Client: The target is a thioredoxin from unclassified Armatimonadota, with this sequence: MSNPIIQLTTANFKSEVLDNETPILIDFWAPWCGPCRAMKPILAEVAETVAGKARIAQLNVDDEPEIASIFGISSIPTCYLMKGNRALTSFTGVLPPGEVASRILAKVDTV

The starting nanobody, numbered sequentially, is: QVQLVESGGGLVQAGGSLRLSCAASGRTSNILTMGWFRQAPGKERDIVAAIAIKSGLPYYADSVKGRFTISRDNAKNTVYLQMNSLKPEDTAVYYCNAQQRLGGRFDEKSSWGQGTQVTVSS

Predicted structure:
Amino acid sequence: MSNPIIQLTTANFKSEVLDNETPILIDFWAPWCGPCRAMKPILAEVAETVAGKARIAQLNVDDEPEIASIFGISSIPTCYLMKGNRALTSFTGVLPPGEVASRILAKVDTV
Amino acid sequence: QVQLVESGGGLVQAGGSLRLSCAASGRTSNILTMGWFRQAPGKERDIVAAIAIKSGLPYYADSVKGRFTISRDNAKNTVYLQMNSLKPEDTAVYYCNAQQRLGGRFDEKSSWGQGTQVTVSS
């Protein structure tokens, strides 16, 4: 897989997100969240589509409640597109892969 | 159930520094994050910085990154905001914030301090 999905934790969040200027879409999810399970195959397809322009990641809000709190996560699945410490866009709920990819690409080519 | 008390605000010339403190008291054991928001006249209240209490992971708004540093002293239940290279646009009331877990999924409560005025003269 040329653009593997990154599993974010407190240990790698700073290096993978805050200190990295390559855009990254972060899926905030939990095992008990039914709709969240639909996101993983969607994100795998999106990762192929945006390879070379954006990275794809997931963060389990049960394991990383402090990070979820910093982002004010109040419903899941929620996605944030980050570039360093800047949130370029966000959305809540499950979207088709083409729509997710379109939203990423619309922001990646602007500064 | 959590009380937040800010201190350290004041008047300073552009280029100067201030250090804000926020002491938490009451039921502090379930605090997930503490941080600072600010509200300038005619503006909405915006995040400045936040720190995860257990891990120490900091977050900064783009406008203050590199100039401000958030830190914590868990023994004192206190967070600090070191504000360097201050600009007139940093003039605002600075509010301390704490997010607490109440026991349920996404059952978090915000607590806010009374605010401390920071004024940066040009």

Consultant: The structures are computed, and every verdict on binding comes from those predicted interfaces, not from measurement.

Client: What does F106I do in the nanobody's CDR3?

Consultant: It is predicted to bind about as well as the start, which remains the baseline. Phe106 rests against the target's Trp32, Val61, Ile73, Ser74 and Ile76, a largely hydrophobic patch of loops. The smaller isoleucine exchanges Ile73 and Ile76 for Ser75, while the binder's Glu108 reaches the target's Ser69. Either greasy side chain seems acceptable.

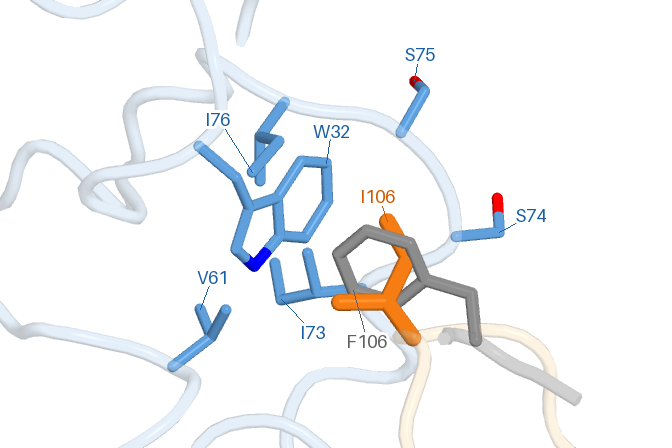
F106I beside the target's Trp32, Val61 and Ile73 to Ile76, with the old side chain gray, the new one orange and target residues blue. Throughout, dashed lines are the polar contacts of just the one model drawn; the description keeps to bonds found in a majority of the models.

Client: And Y59N, in CDR2?

Consultant: Predicted binding is far worse. Tyr59 lies against the target's Ile70 and Asn85 and hydrogen-bonds to the Asn85 backbone. With asparagine, the nanobody cannot be placed reliably. A short polar group probably cannot replace both the ring's surface and its reach.

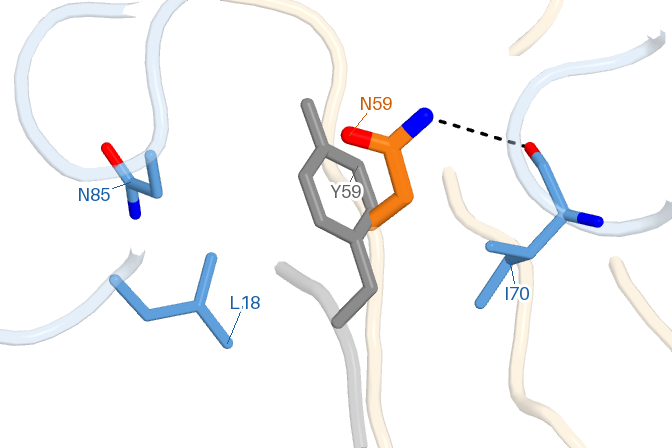
Y59N with the target's Leu18, Ile70 and Asn85.

Client: What about Q100E, in CDR3?

Consultant: The prediction is essentially unchanged. Neither glutamine nor glutamate keeps in contact with the target, so the added charge has no evident partner there. Gln100 stays.

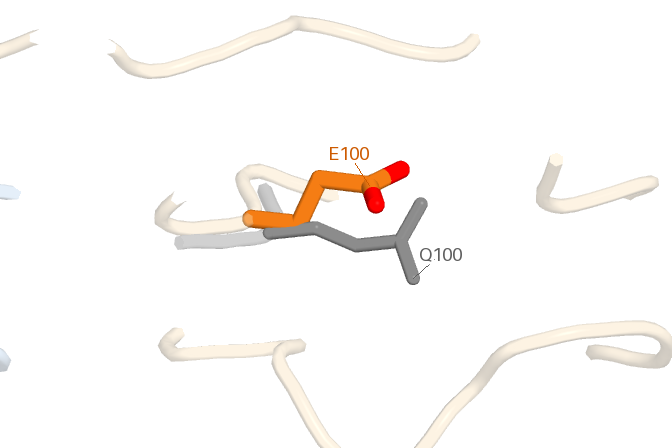
Q100E, with no target residue near enough to draw.

Client: How does Q99R fare, next door?

Consultant: This variant is predicted to bind better and becomes the baseline. Gln99 only grazes the target's Ser69, whereas arginine hydrogen-bonds to that residue's backbone. A longer, positive donor plausibly suits the exposed carbonyls near the end of this helix.

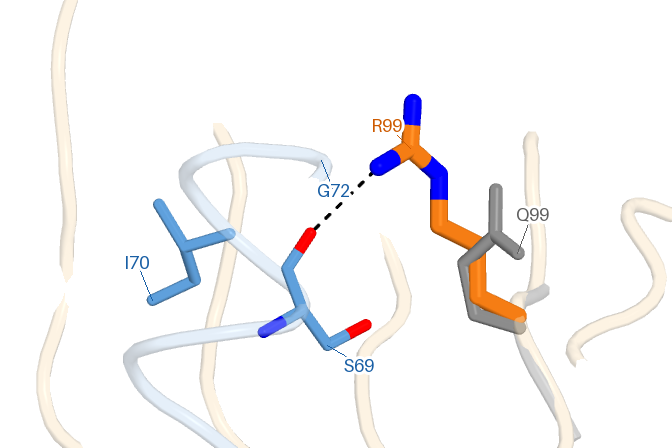
Q99R with the target's Ser69, Ile70 and Gly72.

Client: What happens with L32Y, in CDR1?

Consultant: It is predicted to bind far worse. Leu32 sits against Pro65 and Ser69 on the same target helix, and the tyrosine variant has no dependable docked position. The ring may be too bulky, though that is an inference.

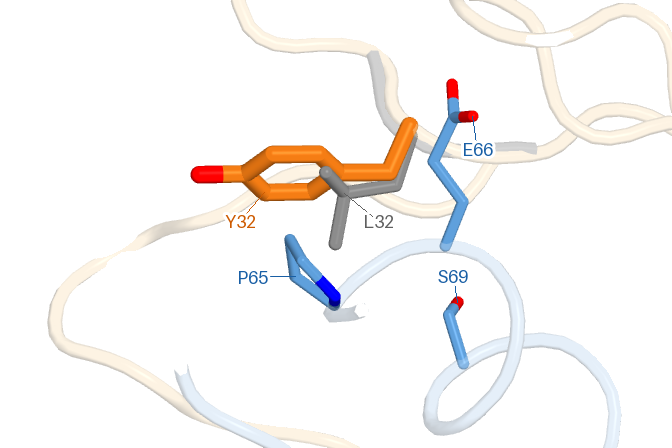
L32Y overlaid on the baseline's pose, with the target's Pro65, Glu66 and Ser69.

Client: And Y59L?

Consultant: The model has it binding worse. In this baseline, Tyr59 also touches the target's Leu18. Leucine keeps Ile70 and Asn85 but loses Leu18 and the backbone hydrogen bond, although the binder's Thr33 now meets Ile70. Hydrophobic bulk apparently does only part of tyrosine's job.

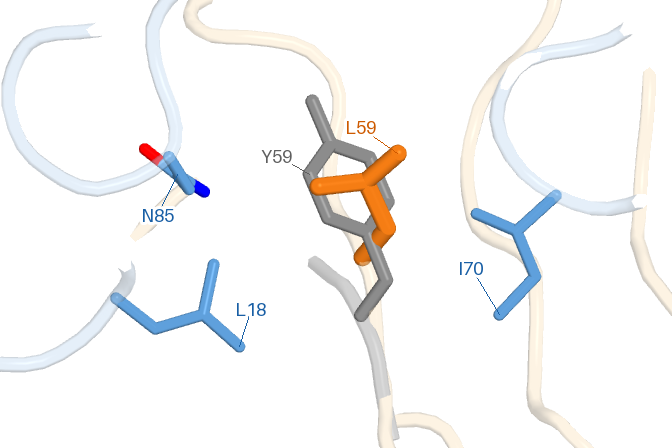
Y59L with the target's Leu18, Ile70 and Asn85.

Client: What does Y59A give?

Consultant: A large drop in predicted binding. Alanine merely brushes the target's Ile70. The binder's framework Tyr60 loses its backbone hydrogen bond to the target's Asn85, and its Thr33 leaves the target's Glu66. A new bond from framework Lys65 to the Asn85 backbone does not compensate, suggesting that the ring also steadies its neighbours.

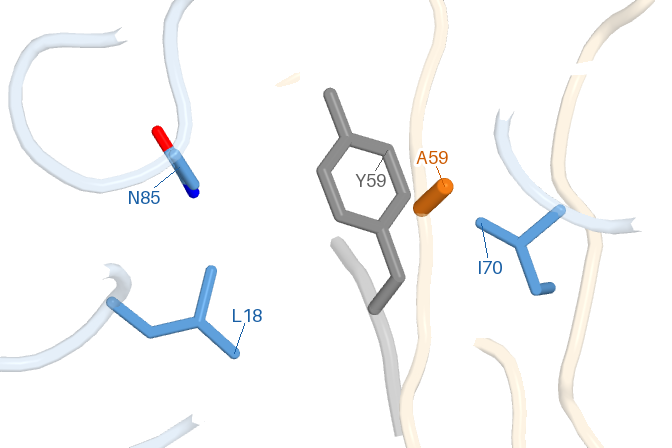
Y59A with the target's Leu18, Ile70 and Asn85.

Client: And Y59G?

Consultant: This is also predicted to bind far worse, with no trustworthy arrangement of the complex. Glycine offers nothing to cover the target's Leu18 and Ile70 or reach Asn85, and it may loosen the binder's backbone.

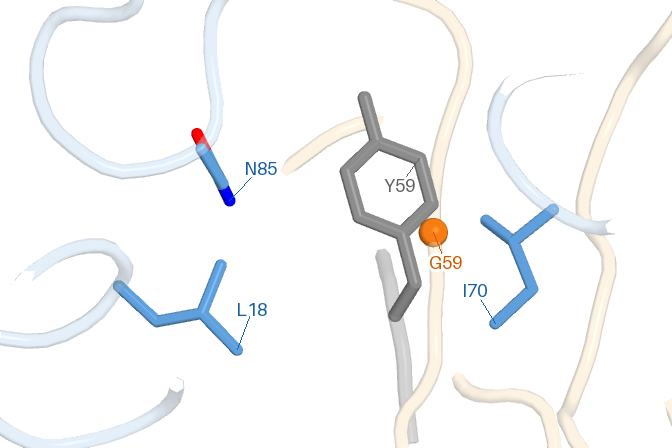
Y59G with the target's Leu18, Ile70 and Asn85.

Client: What about R101A, in CDR3?

Consultant: Predicted binding stays about level, so the baseline stands. Arg101 only skims the target's Pro65, and alanine makes no lasting contact. The hydrogen bond from the binder's Thr33 to the target's Ser69 also disappears, without evident cost.

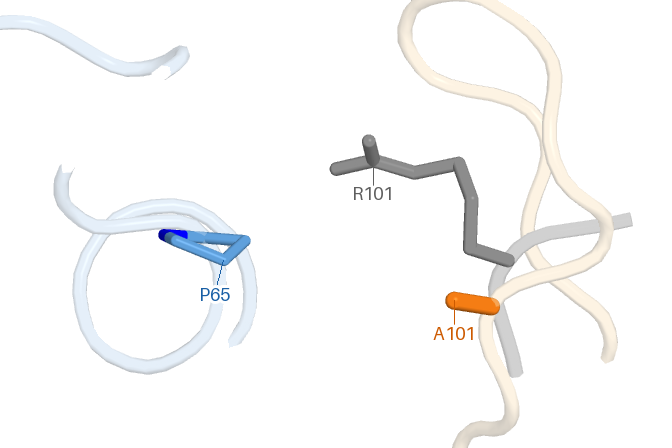
R101A with the target's Pro65.

Client: How does Y59S do?

Consultant: Far worse, by prediction. Serine touches the target's Ile70 but loses Leu18 and Asn85, so a hydroxyl on a short stalk seems no substitute for tyrosine. The binder's Ile53 and Tyr60 lose their backbone bonds to the target's Glu66 and Asn85, respectively. New contacts from its Thr33 to Ile70 and Lys65 to Asn85 do not rescue it.

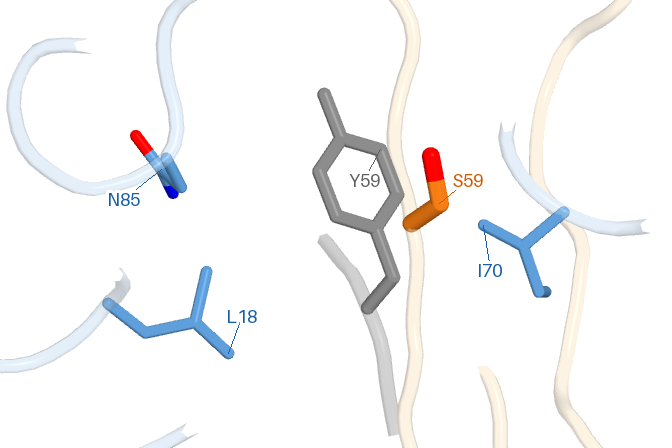
Y59S with the target's Leu18, Ile70 and Asn85.

Client: And L57V, in CDR2?

Consultant: That is predicted to bind far worse. Leu57 bridges the target's Phe13 and Ile67, on separate helices, while the shorter valine reaches only Ile67. The binder's Ser55 gains the target's Thr10, but Tyr59 loses Leu18. Valine probably leaves this hydrophobic site underfilled.

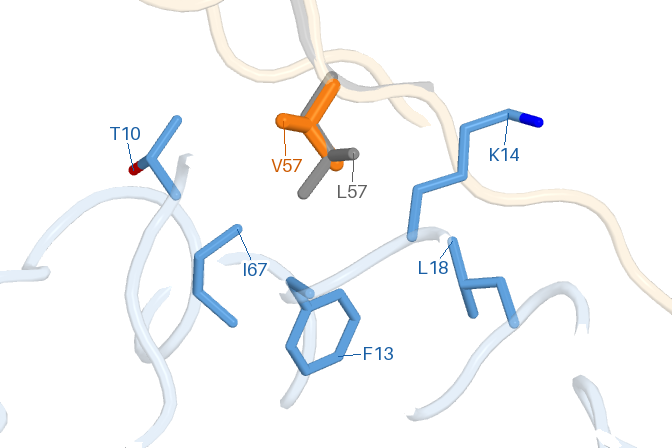
L57V with the target's Thr10, Phe13, Lys14, Leu18 and Ile67.

Client: What does L32R do?

Consultant: It is predicted to bind worse. Arginine keeps the target's Ser69 but gives up Pro65, and the binder's Thr33 slips off the target's Glu66. Together with the tyrosine result, this suggests that the helix surface prefers a compact, nonpolar partner here.

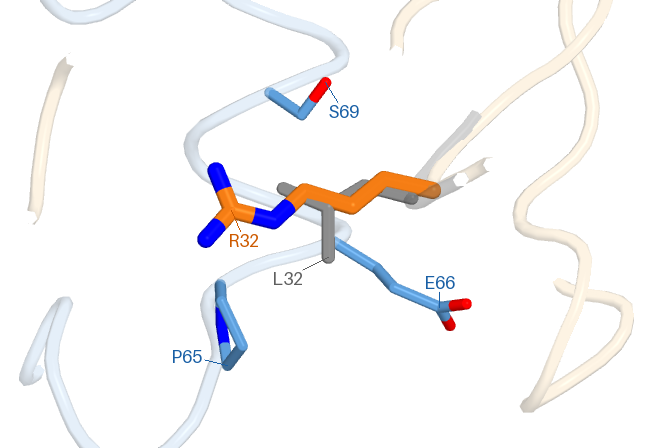
L32R with the target's Pro65, Glu66 and Ser69.

Client: And R99K?

Consultant: The two are roughly tied in predicted binding, and Arg99 stays. Lysine makes the same hydrogen bond to the target's Ser69 backbone, though the binder's Thr33 loses touch with Glu66. Either long, positive donor appears to serve.

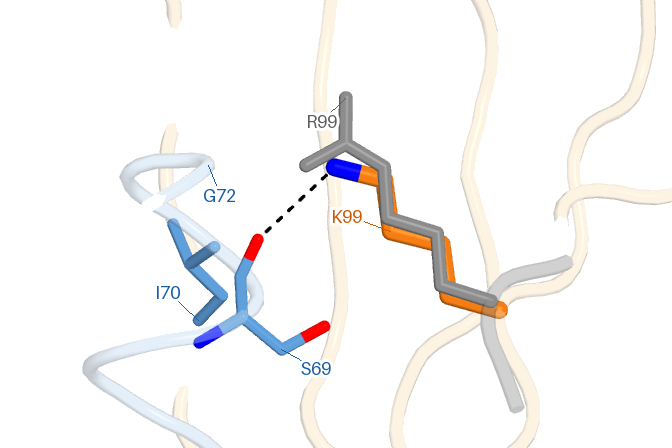
R99K with the target's Ser69, Ile70 and Gly72.

Client: What about Y59D?

Consultant: Predicted binding falls sharply, and no credible pose emerges. Aspartate lacks tyrosine's reach to the target's Asn85 backbone and would put a charge beside the hydrophobic Leu18 and Ile70, both likely drawbacks.

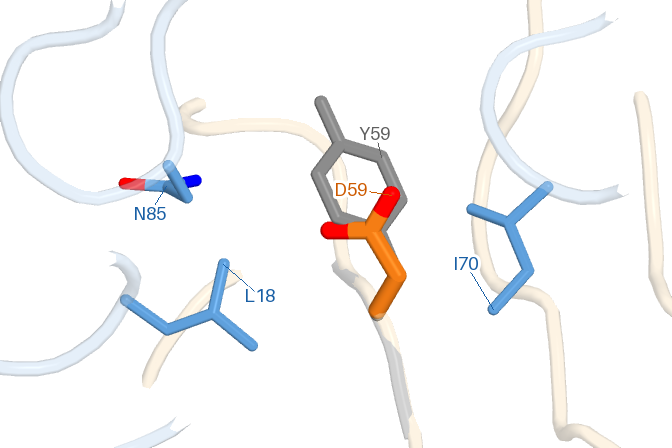
Y59D overlaid on the baseline's pose, with the target's Leu18, Ile70 and Asn85.

Client: How does I53T fare, in CDR2?

Consultant: It is expected to bind about the same, and is not carried forward. Both residues hydrogen-bond to the target's Glu66 through their backbone, which probably explains the tolerance. The binder's Thr33 loses its Glu66 contact with little effect.

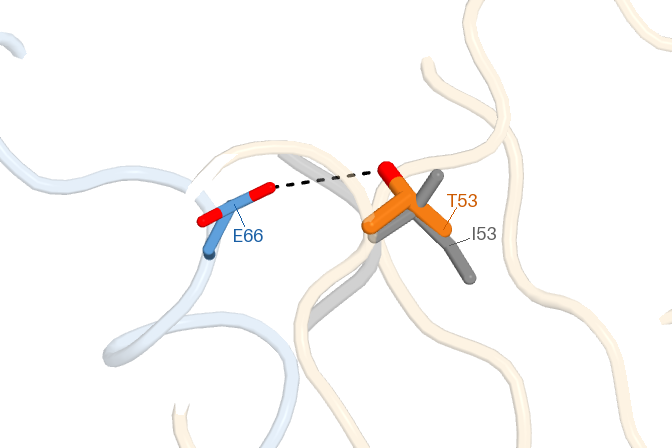
I53T with the target's Glu66.

Client: What does F106I do with Arg99 in place?

Consultant: Here it is predicted to bind better, and it becomes the baseline. Isoleucine now keeps all of phenylalanine's target partners: Trp32, Val61, Ile73, Ser74 and Ile76. The binder's Arg101 settles against the target's Pro65, while its Leu57 loses Phe13. Arg99 may help seat CDR3, since the same change was neutral without it, but the contacts do not clearly explain the gain.

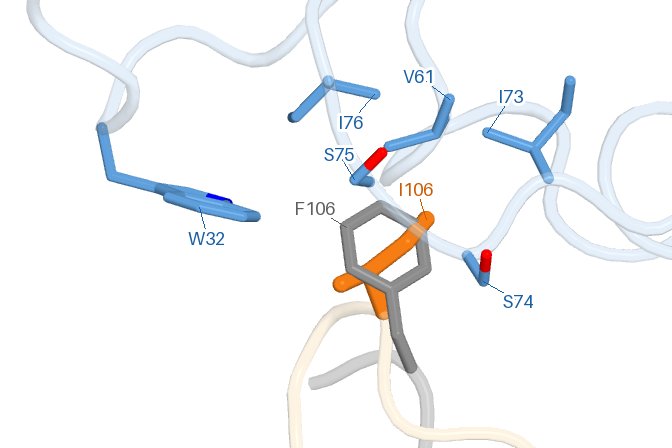
F106I with the target's Trp32, Val61 and Ile73 to Ile76.

Client: And L57F?

Consultant: It is predicted to bind better and is kept. Leucine now touches only the target's Ile67, whereas phenylalanine also reaches Thr10, Phe13, Lys14 and Leu18. The broad ring seems to fill the space between the helices, consistent with the loss seen for the smaller valine.

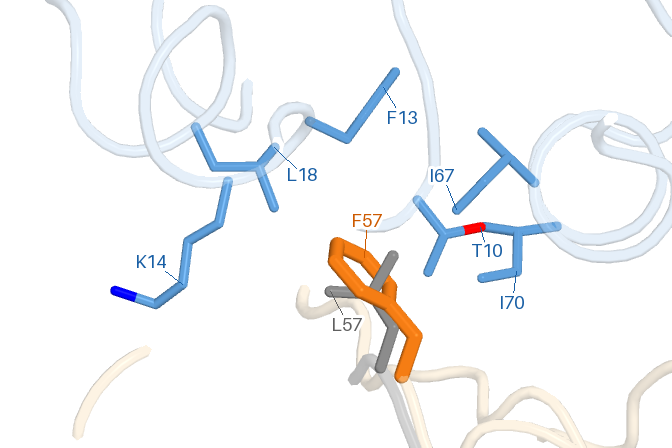
L57F with the target's Thr10, Phe13, Lys14, Leu18, Ile67 and Ile70.

Client: Which design comes out best overall?

Consultant: The one carrying L57F+Q99R+F106I. It is predicted to bind far better than the start, with a confidently modelled interface. Its sequence is: QVQLVESGGGLVQAGGSLRLSCAASGRTSNILTMGWFRQAPGKERDIVAAIAIKSGFPYYADSVKGRFTISRDNAKNTVYLQMNSLKPEDTAVYYCNARQRLGGRIDEKSSWGQGTQVTVSS

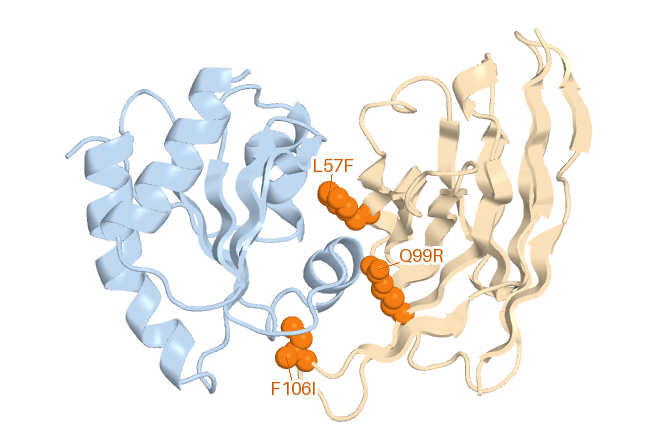
The final complex, with the target pale blue, the binder pale orange and side chains that differ from the start as orange spheres.

Client: What does this target want from a binder?

Consultant: The predictions favor gripping the target's helix from Pro65 to Ile70 and covering the hydrophobic patches on either side. On one side, the binder needs a large nonpolar residue at 57, best phenylalanine among those tried, and tyrosine at 59, which covers the target's Leu18 and Ile70 while bonding to the Asn85 backbone. On the other, a hydrophobic residue at binder position 106 meets the patch around the target's Trp32, with isoleucine preferred once Arg99 is present.

Along the helix, they favor leucine at binder position 32 and arginine or lysine at 99, donating to the target's backbone. The binder's Thr33 also lies on this helix, and the backbone of residues 53 to 55 holds the target's Glu66, although Thr33, Lys54 and Ser55 are untested. Positions 53, 100 and 101 tolerate the changes tried. The changes to avoid are shrinking residue 57, replacing Tyr59, especially with something small or charged, and putting a bulky ring or long charged side chain at 32.